# Mutating a nanobody against a bacterial acyl-CoA thioesterase

The target is a bacterial acyl-CoA thioesterase, or one domain of it: MSSKLIHPLRVRYAECDPQGVVFNSRYLEYFDVALTELWREALGSYEDVMEELEVDLLVAEAGVRYRSPLRFDEEFEIHAVVSRLGTTSTTIAIAIMRGDEQVAEGELRHVFVHRGTAAKTAIPERVRTALSAYGEESPQPIR

The starting nanobody, numbered sequentially rather than by an antibody scheme, is: DVQLVESGGGLVQPGGSLRLSCAASESIPEWIALAWYRQGPGEQRELVAVIQTGGRTYYADSVKGRFTISRDNAKNMVYLLMSNLRPEDTAVYYCNRLFEEPWGQGTQVTVSS

Predicted starting complex, target first:
Amino acid sequence: MSSKLIHPLRVRYAECDPQGVVFNSRYLEYFDVALTELWREALGSYEDVMEELEVDLLVAEAGVRYRSPLRFDEEFEIHAVVSRLGTTSTTIAIAIMRGDEQVAEGELRHVFVHRGTAAKTAIPERVRTALSAYGEESPQPIR
Amino acid sequence: DVQLVESGGGLVQPGGSLRLSCAASESIPEWIALAWYRQGPGEQRELVAVIQTGGRTYYADSVKGRFTISRDNAKNMVYLLMSNLRPEDTAVYYCNRLFEEPWGQGTQVTVSS
């Protein structure tokens, strides 16, 4: 069974407009938290692994879809899985959950580059193996 | 799709500065990473600078501290400010989405006495 990141947060005042609604731009920051926490669970220290393997990750593309607003002081969870492992790139699928309600969703696509030269490079095997445990849930045995 | 057209190249002395511009034919969502590349004589095209989703920048070691990438979404522009230029920076410079094709014509930068 694949792992899924689940990371709890609470909306802070600085994240909100004057009506107490989270600014749309803040959701990309929540997605960045998802990346960092998923790497920490899968691989340990994000920075240490990147330095050891001499790679960097570049965010090539993101997408966010908003369904319902988050408001000041609400508790929510970031849920994330690895939806694609390519040769040089990964895609992380993210859902923002307030209880059982999915209030937003999206994805981050990252490309691996060699640290320093910025040349596109294959996903290191250690990283590929670790991230494969966070793949999208396999089809459940149903009907 | 969006066309990206480079301009602002020219001849400059070592130690000089130059600002390259990249005009997009239409608005590019700010969550799409944009980059500058260069190709020197007889060399492979290489990544120089990236402005990522959320505005974070990334630079190849060869240009860190000398080059600055920026974007102006209201004007559909991406810029590369190049300072303290060296003869080794002589190249055709290209703007594109990160690791995407096709390539434009580029803009020539020549650093020479």

All structures and outcomes here are computed predictions of the interface, not measurements.

## W to T at position 31

What happens when the binder's CDR1 loop takes W to T at position 31?

The modelled interaction gets much stronger, and this mutant becomes the template for further mutations. W31 rests against target A62, and their backbones share a hydrogen bond. T31 keeps both contacts and adds a hydrogen bond from its hydroxyl to the A62 backbone. That extra link to the target's strand probably explains the gain.

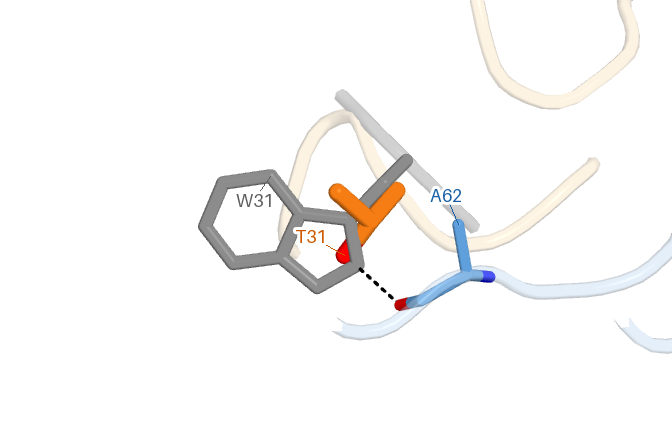
W to T at position 31 beside target A62, with the old side chain gray, the new one orange and the target blue. These views use one predicted model apiece and draw its polar contacts as dashes; the description keeps to bonds found in a majority of the models.

## T to K at position 31, Y to S at position 58

How does T to K at position 31 fare with Y to S at position 58, in CDR2?

This mutant is far less likely to bind, by the model, so the template stays. It cannot be placed reliably on the target, leaving its contacts unknown. The mutations remove the hydroxyl that bonds to target A62 and the tyrosine that bonds to target D56 and covers target L58 and V113. Either loss could matter.

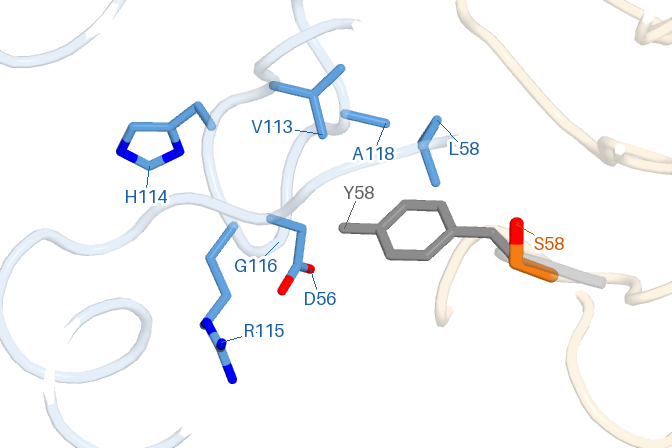
Y to S at position 58, near target D56, L58 and V113.

## Y to K at position 58

What about Y to K at position 58 by itself?

The modelled interaction gets weaker, and the tyrosine is kept. Lysine forms a salt bridge with target D56 and still touches target L58, which binder V50 now meets too. However, the contact with target V113 goes, as do binder T53's hydrogen bonds to target V59 and E61. A complementary charge seems not to replace the broad ring.

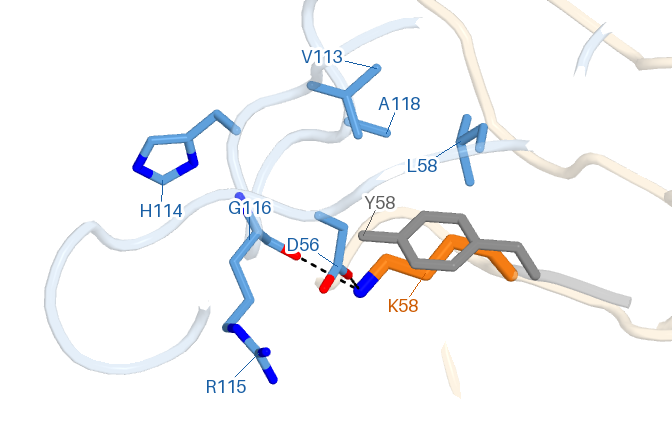
Y to K at position 58, near target D56, L58 and V113.

## I to T at position 32, T to M at position 53

What follows from I to T at position 32, in CDR1, and T to M at position 53, in CDR2?

By the model, this mutant is more likely to bind, and both mutations enter the template. I32 lies against target E61, whereas T32 only grazes A60 and E61. Binder position 53 gives up its hydrogen bonds to target V59 and E61, but methionine settles among target L28, V59 and L108. Its long, flexible side chain plausibly suits this hydrophobic patch, although neither mutation is tested alone.

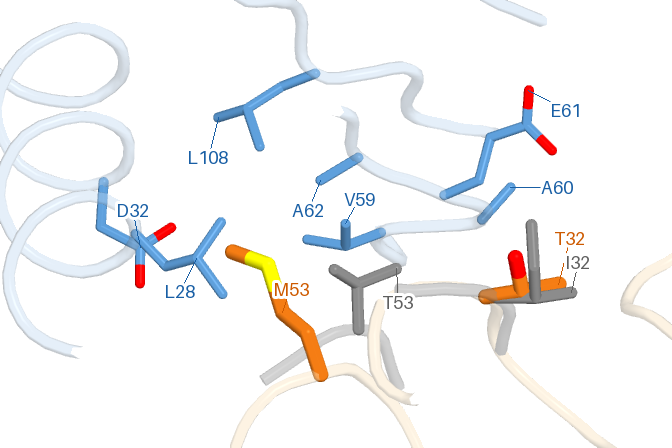
T to M at position 53 and I to T at position 32, with target L28, V59, E61 and L108.

## M to F at position 53, L to Y at position 98

What do two aromatic rings do, with M to F at position 53 and L to Y at position 98, in CDR3?

They make binding far less likely, by the model, and neither is kept. No dependable arrangement of the complex emerges. In the template, M53 fits against target L28, V59 and L108, and L98 against target L58 and A60. Rigid rings might crowd either site, but there are no contacts to confirm it.

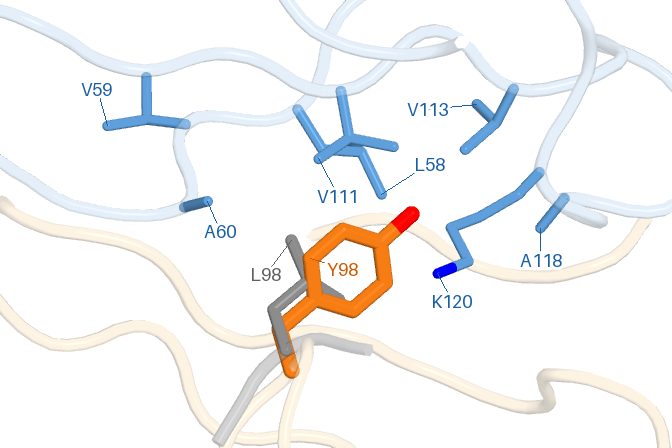
L to Y at position 98, near target L58, A60 and V111.

## T to K at position 31, L to R at position 98

How does the binder respond to T to K at position 31 and L to R at position 98?

The modelled interaction gets much weaker, leaving the template unchanged. The mutant's position on the target is uncertain. Template T31 touches target L28 and A62, and template L98 touches target L58 and A60. All four are nonpolar, so long, charged side chains may be poor partners for them.

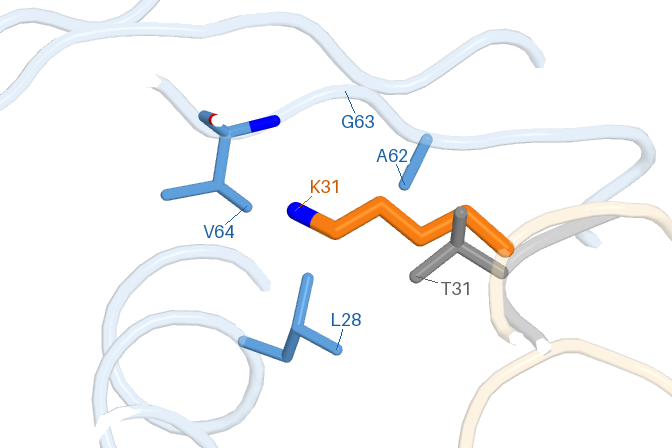
T to K at position 31, overlaid on the template's pose, near target L28, A62, G63 and V64.

## T to N at position 31, L to Y at position 98

What if the replacements are uncharged, with T to N at position 31 and L to Y at position 98?

The model again finds binding far less likely, and the template holds. It offers no trustworthy placement from which to read new contacts. Asparagine may not reproduce threonine's bond to target A62, and tyrosine may fit poorly against target L58 and A60. Both mutants carrying Y98 fare badly, but each has a second mutation.

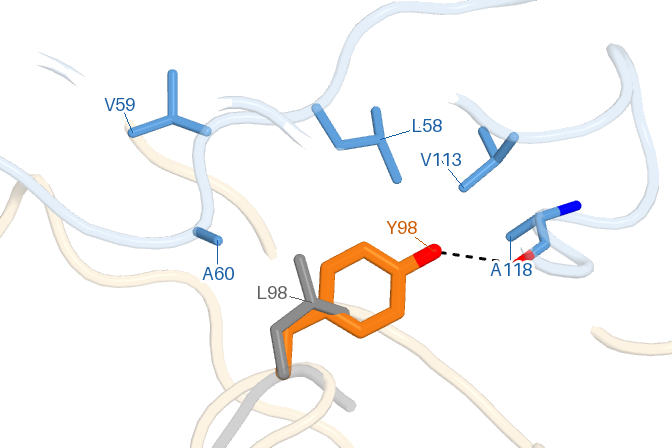
L to Y at position 98, near target L58, V59 and A60.

## E to S at position 30

What is the effect of E to S at position 30, in CDR1?

The modelled interaction stays about the same, and the template keeps E30. Neither glutamate nor serine makes lasting contact with the target, which is probably why removing the charge matters so little.

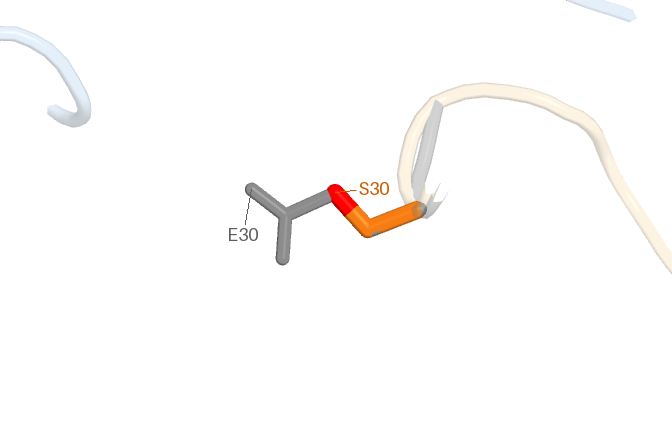
E to S at position 30 of the binder.

## Y to S at position 58

What does Y to S at position 58 do on its own?

It makes the modelled interaction much weaker and is dropped. Binder Y58 hydrogen-bonds to target D56 and spreads across target D56, L58, V113 and A118. Serine merely brushes target L58. It also has a hydroxyl, but appears too short to deliver it or to cover the same surface.

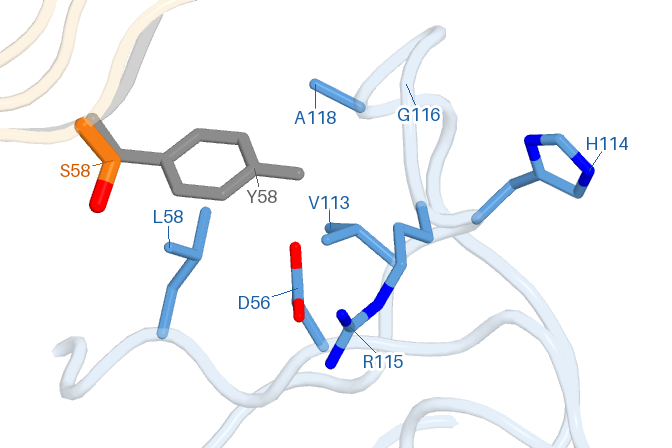
Y to S at position 58, with target D56, L58, V113 and A118.

## T to I at position 31, M to I at position 53

How do T to I at position 31 and M to I at position 53 work out together?

The mutant is much less likely to bind, by the model, so neither mutation is retained. I31 keeps the backbone pairing with target A62 but loses the side-chain hydrogen bond and the contact with target L28. I53 touches target L28 and V59 but misses L108. The missing hydroxyl and the shorter reach could both contribute.

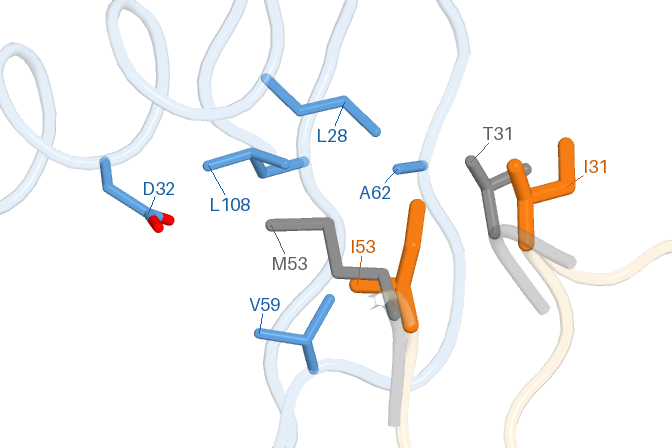
T to I at position 31 and M to I at position 53, with target L28, V59, A62 and L108.

## M to V at position 53, Y to N at position 58

Where do M to V at position 53 and Y to N at position 58 lead?

The modelled interaction gets weaker, and the template stands. V53 makes a backbone hydrogen bond with target V59 and touches target E61, but loses target L28 and L108. N58 still bonds to target D56 and, now joined by binder V50, touches target L58, yet it loses target V113 and A118. The hydrogen bonds apparently do not offset the reduced hydrophobic contact.

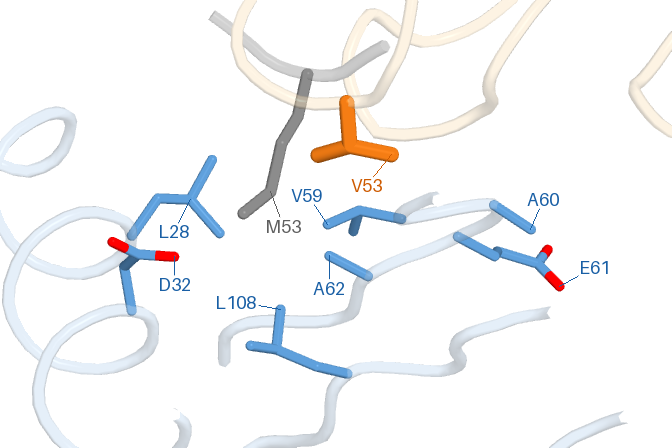
M to V at position 53, with target L28, V59, E61 and L108.

## G to L at position 54, E to A at position 100

What comes of G to L at position 54, in CDR2, with E to A at position 100, in CDR3?

The modelled interaction gets stronger, and this mutant is the new template. G54 has no stable target contact, while L54 leans on target L28, which binder T31 and M53 also touch. A100 gives up the salt bridge from E100 to target R109 and gains no steady contact. Extra hydrophobic cover on target L28 is a plausible cause, though the two mutations' effects cannot be separated.

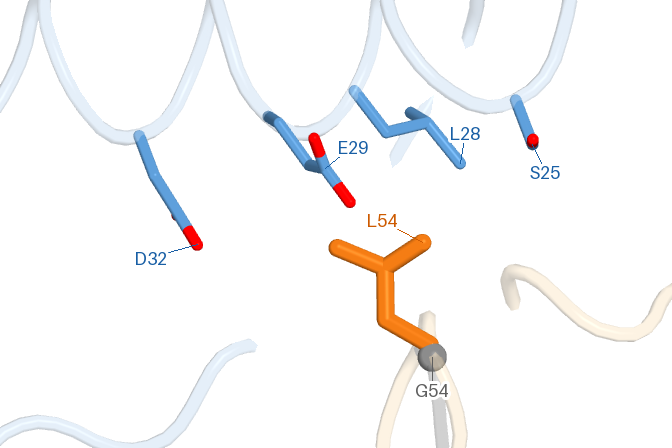
G to L at position 54, beside target S25, L28, E29 and D32.

## T to M at position 31, M to L at position 53

How does this template take T to M at position 31 and M to L at position 53?

Binding becomes far less likely, by the model, and both are set aside. M31 extends to target G63 and V64 but lacks threonine's side-chain bond to A62. L53 keeps target L28 and V59 while losing L108. Touching more residues does not seem to make up for those specific losses.

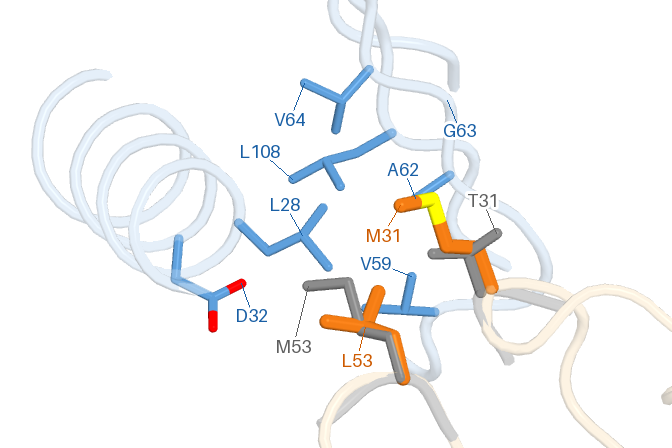
T to M at position 31 and M to L at position 53, with target L28, V59, A62, V64 and L108.

## Y to N at position 58, L to F at position 98

What results from Y to N at position 58 with L to F at position 98?

The modelled interaction gets much weaker, so the template remains. N58 touches only target L58, giving up D56, V113 and A118. F98 keeps target L58 and A60 and adds V111. Given the single mutants at position 58, losing tyrosine is a likely cause, but F98 may contribute.

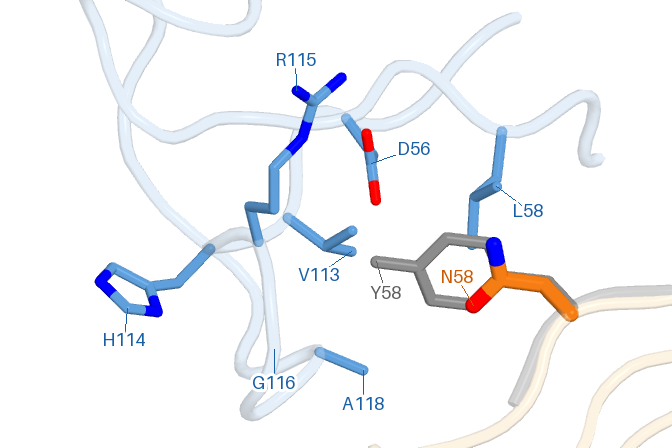
Y to N at position 58, with target D56, L58, V113 and A118.

## L to F at position 54, F to L at position 99

What happens with L to F at position 54 and F to L at position 99, in CDR3?

By the model, this mutant is much less likely to bind, and it is not adopted. F54 keeps target L28 and spreads onto the acidic E29 and D32, while binder M53 loses its contact with L28. L99 keeps target V111 but trades V113 and K120 for A60 and R109. The ring may disturb M53, the leucine may leave too much surface uncovered, or both.

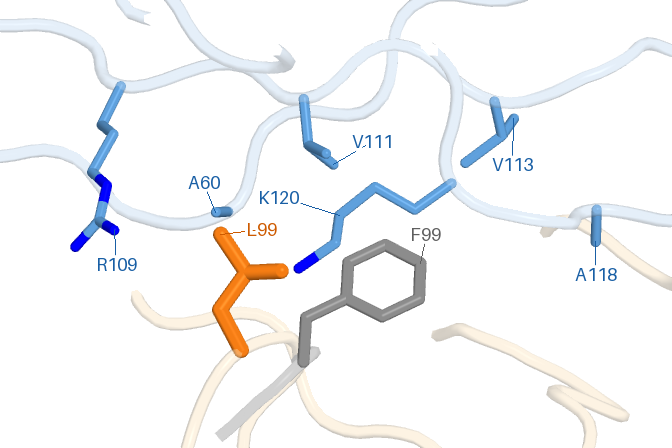
F to L at position 99, with target A60, R109, V111, V113 and K120.

## The final design and what the target favors

The best design carries W to T at position 31, I to T at position 32, T to M at position 53, G to L at position 54 and E to A at position 100. By the model, it is far more likely to bind than the starting nanobody, and its interface is predicted with confidence.

Its sequence is: DVQLVESGGGLVQPGGSLRLSCAASESIPETTALAWYRQGPGEQRELVAVIQMLGRTYYADSVKGRFTISRDNAKNMVYLLMSNLRPEDTAVYYCNRLFAEPWGQGTQVTVSS

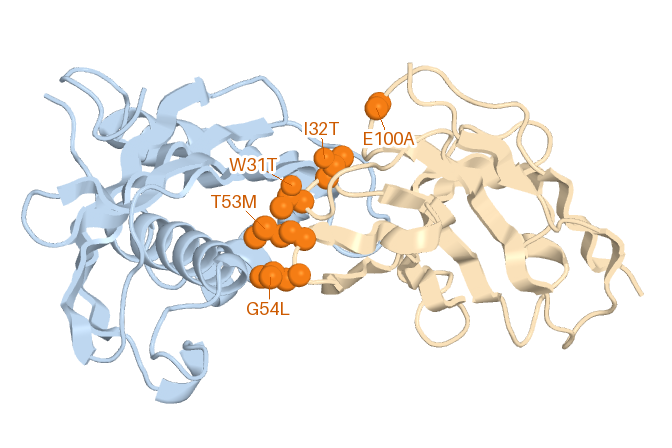
The final complex, with the target pale blue, the binder pale orange and the mutated side chains as orange spheres.

The predictions favor a binder that hydrogen-bonds to the target's strand backbone at V59, A60 and A62, here through Q52, A33 and T31. Position 31 does best with threonine, whose hydroxyl adds a bond. Around target L28 they favor flexible nonpolar side chains: methionine at binder position 53, which also reaches target L108, and leucine at 54. Binder position 58 calls for tyrosine, which bonds to target D56 while covering target L58, V113 and A118.

Binder L98 and F99 extend the hydrophobic cover over target A60 and V111, though neither is mutated alone. Binder R56 forms a salt bridge with target D32, and framework residues L47 and D61 touch target A118 and G116, but their importance is untested.

The predictions argue most directly against replacing binder Y58 with a short or charged side chain. Paired mutations also caution against losing the hydroxyl at binder position 31, branched or aromatic residues at 53, bulky or charged residues at 98, and exchanging the leucine at 54 with the phenylalanine at 99.